# Fitting a helical minibinder to the loops of a glycoside hydrolase

A site built mostly from loops poses a mixed chemical problem. Exposed rings need nonpolar cover, while nearby charges and backbone groups need polar partners to replace any water they lose. Here the site belonged to a family 43 glycoside hydrolase from Deinococcus, possibly one domain of the full protein, and the binder was a helical chain of 71 residues.

Target sequence: MKTFTLDQGAPLPLNLSAEDLPDPTVLVEPGAYYVYATNNARANVPVIASSDLHTFTFVGDALPTLPAWASAGFTWAPEVIRIGEEYVLYFTARLADSPWQVIGTATASHPEGPFEAQDAPLICMLDLGGAIDPDVLTTDTGERYLYWKNDGNAAHLPTRLWGALLTPDGLGLASEPVELLSASEPWERELVEAPQVIEDNGTFHLLYSCADFGNETYAVGHAHGEGPLGPFVKTIDAPLLASSDVMAGPGHSHAFRDARGQWRLAYHAWSVGAVGYPLGRRTLQFSSLHLTGRMAQVI

Starting binder: MTEKQKEVVEAFKQYLEEVAETPEDALGQLKFFHTKLDEISSRLFPPEERGEAHKVLKKEFYKAAKEFISR

Folding the sequences together gives this model.
């Protein structure tokens, strides 16, 4: 297995440590962190692992076999949670014989997989352009909610963020979808995506990405609410996280508690001066996240 | 190829030289870039050129990867 070390905020050299790791999500387990990402040259769902968030090892492909309904090459934005002794993977994939992305589910007995996907997508929303970017909140009372974006920009339709209660096994919706958020600020550039809701001291924080993932306008916004389905209110008149002199277009963030109980934020960014394919890569980044009441700050 | 198309193909070739250590690496990168063709064509070319650019780049990326492997 190959190992590599992350340097926060610095451009990475072109090598295995600079491989595309977009749309990262973190599963925290005793003694280990697992990071899952959008498909790259190595895997449908690439998995890397670390004990310290500093040195990482490439573990493999969490979803080595796609379900018959999914076309290869378009597996995006995974989310992995533990339910009892099993793990559930939520993933975006291209519905076969169509241009639309939809959300599927898969299960495994280990965080590394192999996950086995269900025979049908969980969320399609085809009349709204498809559905992408699943993320799950387990509330302090143990209920689980799934969040996603309708992929309206793929069909020249508005994008919205949605949420719904999950069934206890995590494989179905137990409530009707609720619209949570839409673009309203100039810096969001008419697009919101990549939702995550986290609970902290009775406040629900909605982190979301906005604008264009393919350039320096990509950014992370913040809203707060009193329940897992909102209503959510944007309280920051500027992005929570945005381009700087050390990184371009940071976003698709995933907040998690590290082994010491501190909030951290995983996300991807382009290197300054190397934005976009074919030469650029979206590389894994980590920051601290500070939550104070209804407010958030990335450090 | 247009000059812009040539620039994109040369960028891909340079990327292969820098990161691909084996034929399998090069084929993996080709597969990856083929799935990115819509994004590359839409972002780097005006609307009236995108269809042709997609078609040409798909062929030329394949050709470049094959040449790299045969060295």
């Amino acid at each position: 297995m190959k190992t590599f070390t992350l340097d926060q905020g610095a451009p990475l050299p072109l090598n295995l440590s600079a491989e595309d790791l977009p749309d990262p999500t973190v599963l925290v387990e005793p003694g280990a962190y697992y990071v899952y990402a959008t498909n790259n040259a190595r895997a449908n769902v690439p998995v890397i692992a670390s004990s310290d968030l500093h040195t990482f090892t490439f573990v493999g492909d969490a979803l080595p076999t796609l379900p018959a309904w999914a076309s290869a090459g378009f597996t995006w934005a995974p989310e992995v949670i533990r339910i009892g002794e099993e793990y559930v993977l939520y993933f975006t994939a291209r519905l076969a014989d169509s241009p639309w992305q939809v959300i599927g589910t898969a299960t495994a007995s280990h965080p590394e997989g192999p996950f086995e996907a269900q025979d049908a997508p969980l969320i399609c929303m085809l009349d709204l352009g498809g559905a992408i970017d699943p993320d799950v909140l387990t509330t302090d009372t143990g209920e689980r909610y799934l969040y996603w974006k309708n992929d309206g920009n793929a069909a020249h339709l508005p994008t919205r963020l949605w949420g719904a209660l999950l069934t206890p096994d995590g494989l179905g919706l137990a409530s009707e979808p609720v619209e949570l958020l839409s673009a309203s600020e100039p810096w969001e550039r008419e697009l919101v995506e990549a939702p995550q809701v986290i609970e902290d001291n009775g406040t629900f924080h909605l982190l979301y990405s906005c604008a264009d993932f393919g350039n320096e306008t990509y950014a992370v916004g913040h809203a707060h609410g009193e329940g897992p389905l909102g209503p959510f209110v944007k309280t920051i008149d500027a992005p929570l996280l945005a381009s700087s002199d050390v990184m371009a277009g940071p976003g698709h963030s995933h907040a998690f508690r590290d082994a010491r109980g501190q909030w951290r934020l995983a996300y991807h960014a382009w290197s300054v001066g190397a934005v976009g394919y074919p030469l650029g890569r979206r590389t894994l980044q980590f920051s601290s996240l500070h939550l104070t009441g209804r407010m958030a700050q990335v450090i | 190829m247009t000059e812009k198309q040539k620039e994109v193909v040369e960028a891909f070739k340079q990327y292969l030289e820098e990161v691909a250590e084996t034929p399998e690496d090069a084929l993996g990168q080709l597969k990856f870039f083929h799935t990115k063709l819509d994004e590359i064509s839409s972002r780097l070319f005006p609307p009236e050129e995108r269809g042709e650019a997609h078609k040409v780049l798909k062929k030329e990326f394949y050709k470049a990867a094959k040449e790299f492997i045969s060295r």

Nothing was tested at the bench: all structures and effects on binding were a model's predictions. Each design was made from the best one so far, the incumbent, and compared with it.

## 1. R43S

In the binder's second helix, R43 formed a salt bridge with target D212 and lay against G214. With serine in its place, predicted affinity fell steeply. The model could no longer place the binder with confidence, so no new contacts could be read. Serine was probably too short to replace the arginine, and it lacked the charge.

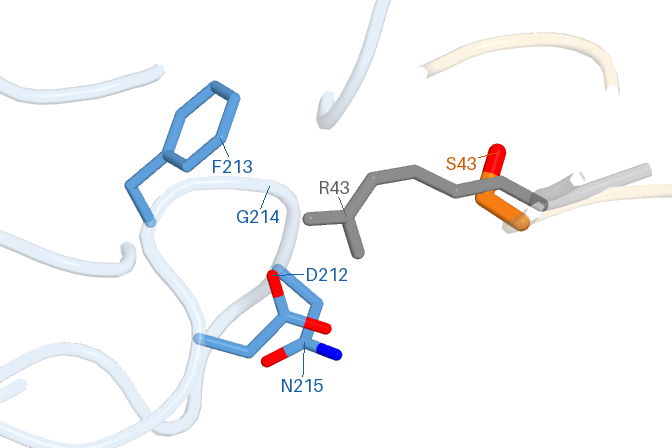
R43S beside target D212, F213 and G214, with the old side chain gray, the new one orange and target residues blue. Each close-up shows one of several predicted models, with close polar atoms joined by dashes; some don't hold up in repeat predictions, and the text doesn't count them.

## 2. R43F

The same partner of target D212 was changed to phenylalanine. This also gave a large predicted loss, and the start remained the incumbent. Again no reliable binding position emerged, suggesting that bulk could not stand in for the charged group.

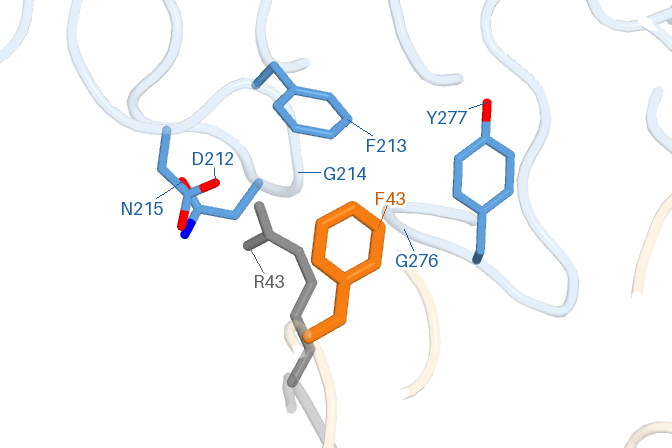
R43F near target D212, F213, G214 and Y277.

## 3. Y15R and E39W

Binder Y15, in the first helix, had touched and hydrogen-bonded to target R281, while binder E39, in the second, had rested against target F213 and Y277. Together, Y15R and E39W brought a large predicted gain, and both were carried forward.

R15 formed a salt bridge with target D20 and a hydrogen bond to the G280 backbone. W39 covered target F213, G214 and Y277, plausibly suiting these rings better than a carboxylate had. Binder E18 and D25 also gained salt bridges to target R281 and R42, respectively. This design alone could not divide the credit between the mutations.

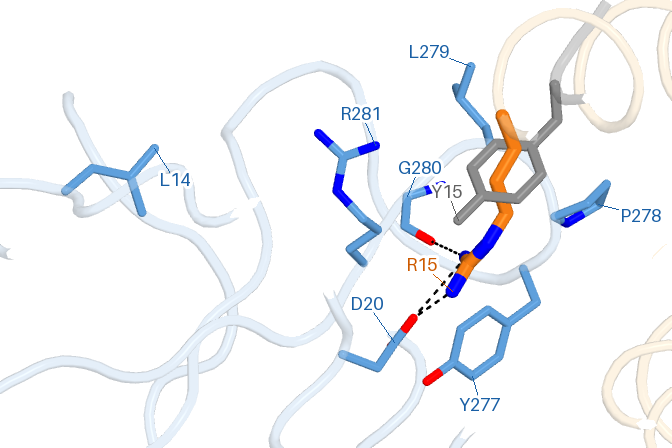
Y15R among target D20, G280 and R281.

## 4. L44H

L44, in the binder's second helix, had only grazed target Y277. Predicted affinity rose with histidine there, and this design became the incumbent. H44 hydrogen-bonded to the Y277 backbone, an interaction unavailable to a leucine side chain and the likely source of the gain.

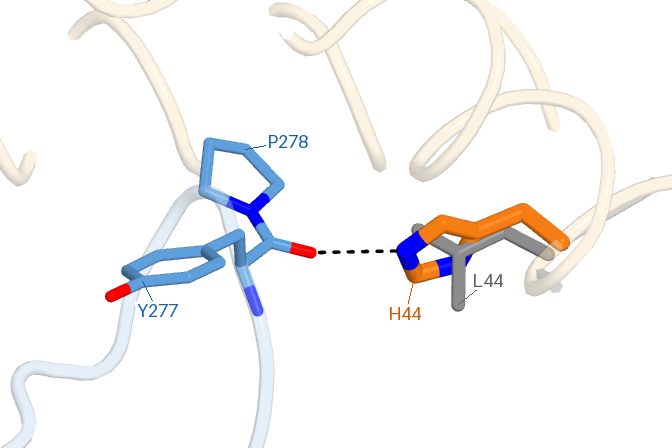
L44H beside target Y277 and P278.

## 5. W39E

Binder W39, lying across target F213, G214 and Y277, was returned to glutamate. By the model, this design was less likely to bind. E39 touched only F213, and binder Q29 lost its hydrogen bond to target E19. Made alone, the reversal indicated that tryptophan contributed in its own right, probably through its broad ring, and W39 stayed.

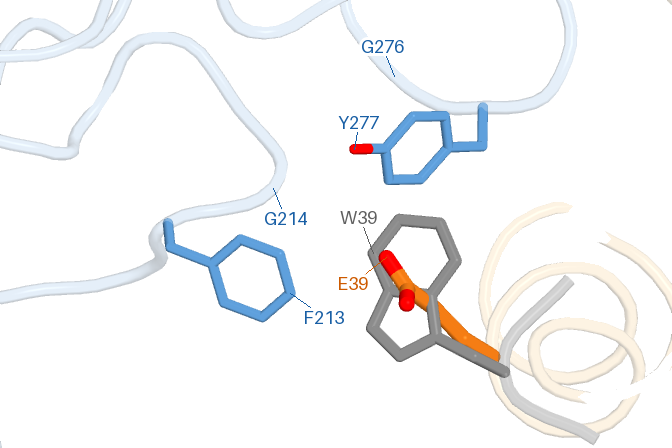
W39E against target F213, G214, G276 and Y277.

## 6. V19F

V19, in the binder's first helix, had leaned on target R281. Exchanging it for phenylalanine led to a predicted loss. F19 kept that contact and reached target A18, but the salt bridge from binder E18 to R281 disappeared. The added surface may have been worth less than the ion pair.

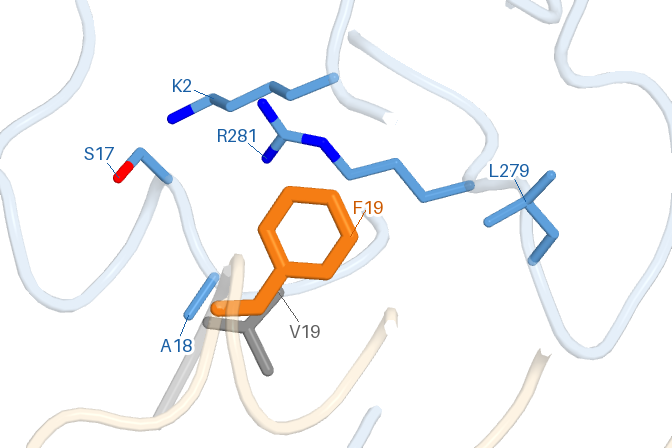
V19F near target A18, L279 and R281.

## 7. I40F

Binder I40 sat in the second helix against target Y277 and P278. When it became phenylalanine, predicted affinity fell sharply. F40 retained only P278, the binder shifted, and its R15 lost the bonds to target D20 and G280 while approaching the like-charged R281. The ring was probably too large for this space.

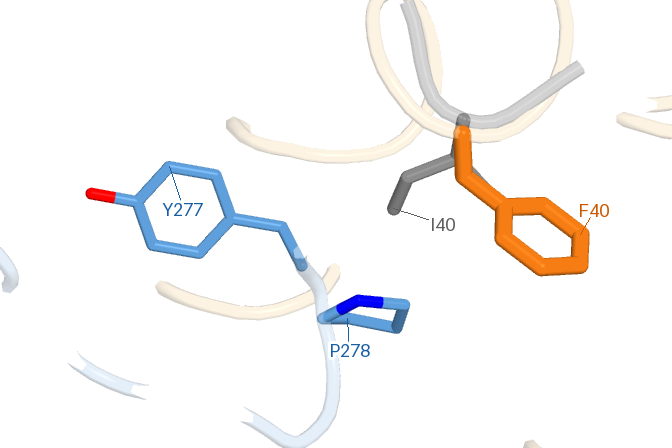
I40F beside target Y277 and P278.

## 8. A11V

The small A11 of the binder's first helix, nestled against target P278 and L279, was enlarged to valine. The predicted loss was large. V11 touched only P278, and the binder moved, taking its V8 and F12 off that proline and breaking the bridge between its R15 and target D20. Apparently the helix lay too close to the loop to admit a branched side chain.

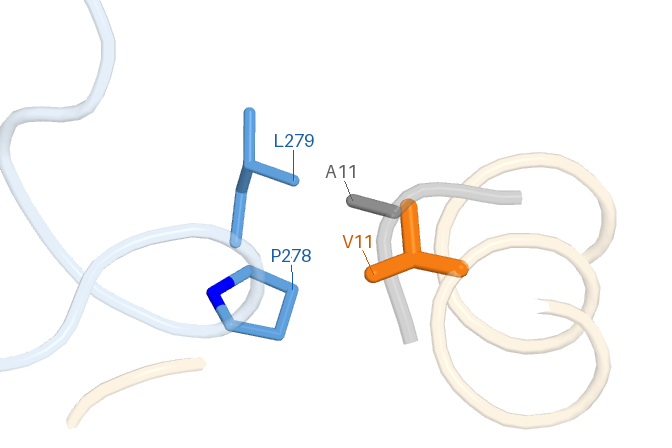
A11V next to target P278 and L279.

## 9. R15E

This mutation reversed the charge of binder R15, the partner of target D20 and the G280 backbone. The model rated the design far less likely to bind. E15 instead touched target P278 and L279 and paired with R281, while binder V8, V19 and Q29 lost contacts. The new salt bridge seemed a poor trade, perhaps because R281 already had a partner in binder E18.

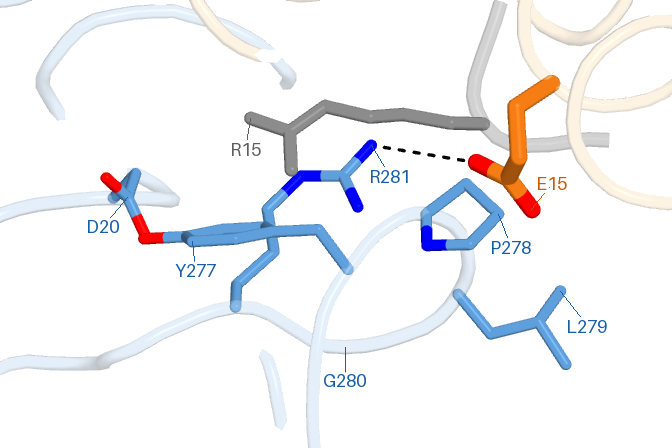
R15E among target D20, P278, L279 and R281.

## 10. W39F and R43N

Binder W39, which covered target F213, G214 and Y277, became phenylalanine, and binder R43, paired with target D212, became asparagine. Predicted affinity fell, so neither mutation was kept. F39 had the same neighbours as tryptophan, while N43 exchanged the salt bridge for a hydrogen bond to the backbone of target G214. The smaller ring, the missing charge or both could have been responsible.

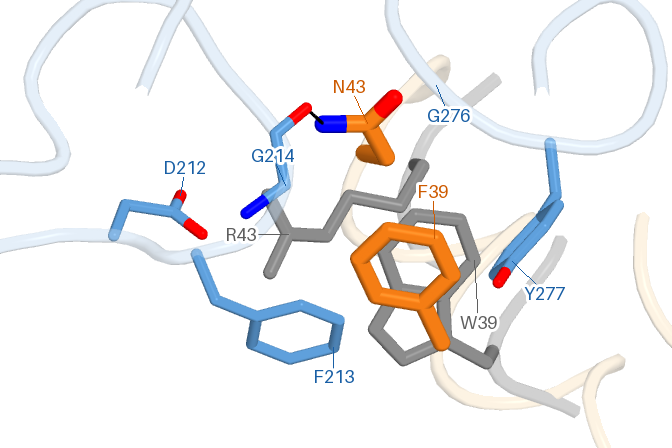
W39F and R43N near target D212, F213, G214 and Y277.

## 11. R15D

Aspartate next replaced binder R15, which in the incumbent still held target D20 and G280. A large predicted loss followed. D15 paired with target R281 but made neither of arginine's bonds. Acids of both lengths had now fared alike, suggesting that the position called for a long, positive hydrogen-bond donor.

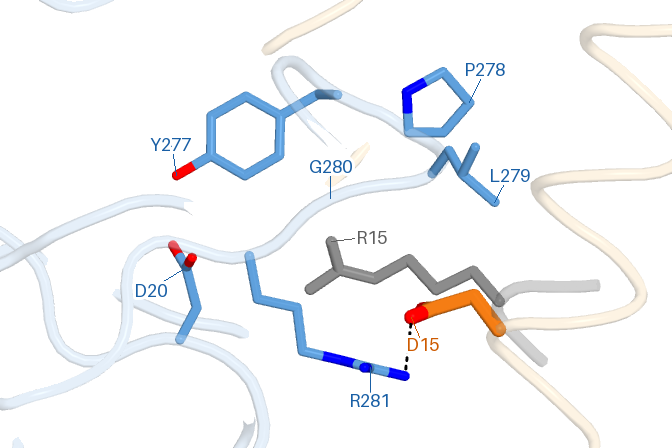
R15D among target D20, G280 and R281.

## 12. F33M

F33, in the binder's second helix, had pressed against target Y277 and P278. Methionine there produced a predicted gain, making this design the incumbent. M33 kept both contacts, and others appeared: binder R15 with target Y277, binder W39 with target G276, and F61 of the binder's third helix with target P278. The flexible side chain may have let its neighbours settle closer to the loop.

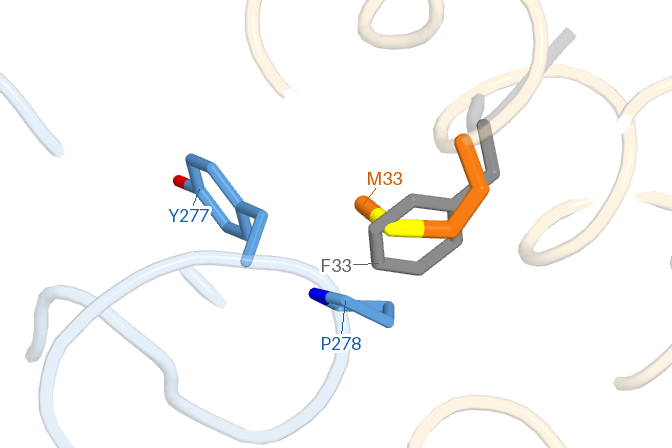
F33M against target Y277 and P278.

## 13. F32W and W39Y

In the binder's second helix, F32 had touched target D20, N40, A41 and Y277, and W39 had covered target F213, G214, G276 and Y277. With F32W and W39Y together, predicted affinity fell. Both new rings kept those neighbours and added hydrogen bonds to the target backbone, W32 at N39 and Y39 at G214. The contacts did not explain the loss, and neither mutation was tried alone.

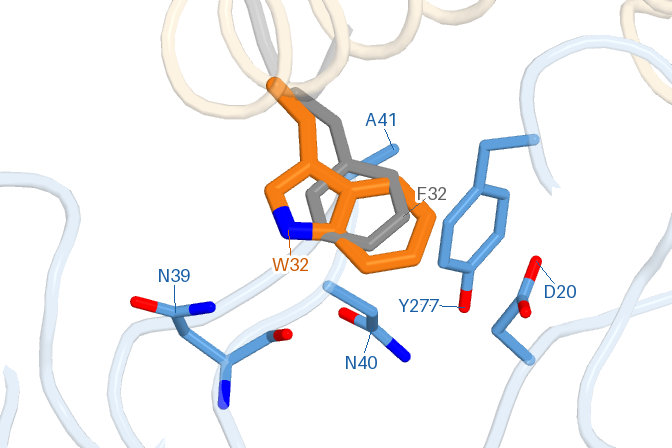
F32W among target D20, N39, N40, A41 and Y277.

## 14. F12I and R43E

Binder F12, which met target P278 from the first helix, became isoleucine, while binder R43, bridged to target D212, became glutamate. The result was less likely to bind, by the model. I12 still reached P278, but binder F61 no longer did, and E43 set a negative charge beside D212. Repulsion was a plausible cause, though the altered packing may have shared in it.

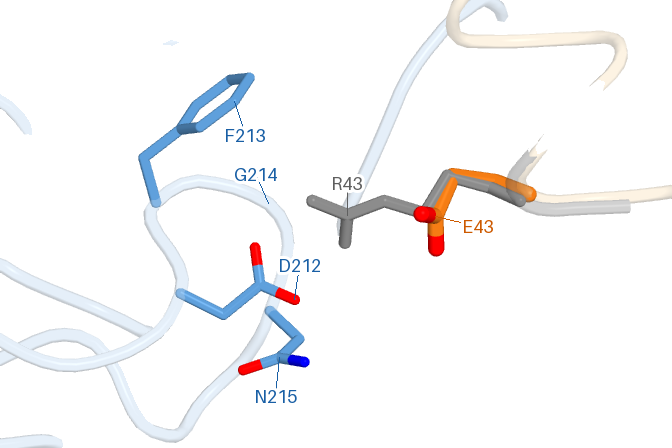
R43E beside target D212, F213 and G214.

## 15. F32P

Proline replaced binder F32, whose ring had spanned target D20, N40, A41 and Y277. Predicted affinity fell far below the incumbent's. P32 reached only A41, and binder A11 and Q29 lost contacts too. Proline offers little surface and lacks the backbone NH that a helix uses, so it probably both uncovered the patch and strained the second helix.

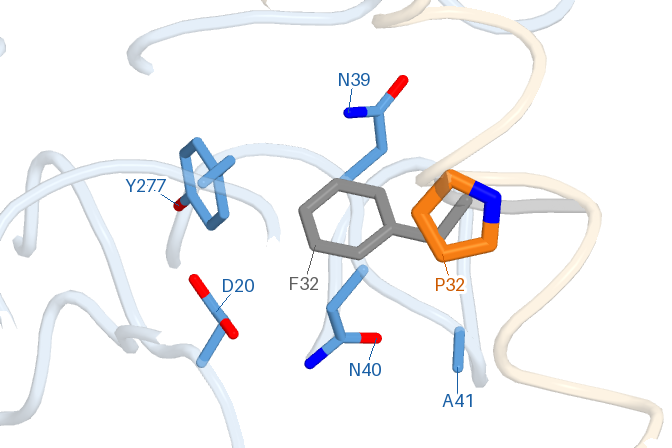
F32P near target D20, N40, A41 and Y277.

## What this target wanted from a binder

The best overall was design 12, carrying Y15R, F33M, E39W and L44H, a large predicted gain over the start.

Final binder: MTEKQKEVVEAFKQRLEEVAETPEDALGQLKFMHTKLDWISSRHFPPEERGEAHKVLKKEFYKAAKEFISR

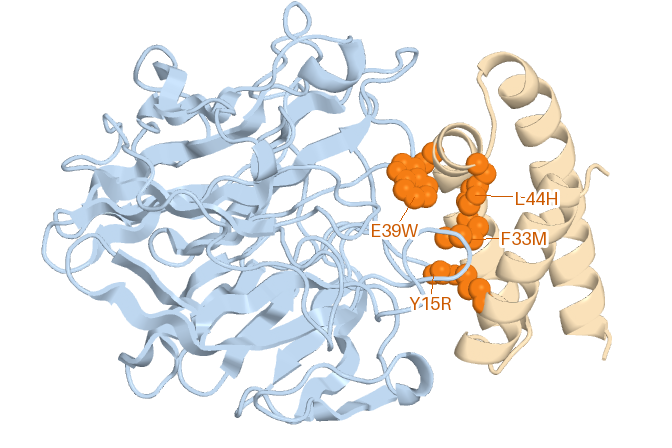
The final complex, with the target pale blue, the binder pale orange and side chains that differ from the start as orange spheres.

The predictions favored a close nonpolar fit around target Y277 and P278. On the binder, that meant a small alanine at 11, a flexible methionine at 33 and an isoleucine at 40, flanked by phenylalanine at 32 and a broad tryptophan at 39 that extended to target F213. Around this core they favored long, positive side chains, binder R15 for target D20 and binder R43 for target D212, with histidine at 44 to hydrogen-bond to the target backbone.

They disfavored added bulk at binder positions 11, 19 and 40, acids at 15 and 39, proline at 32, and every design that gave up R43. Additional hydrogen bonds or salt bridges did not guarantee a predicted gain, and the designs that advanced kept the existing ion pairs while improving the fit around them.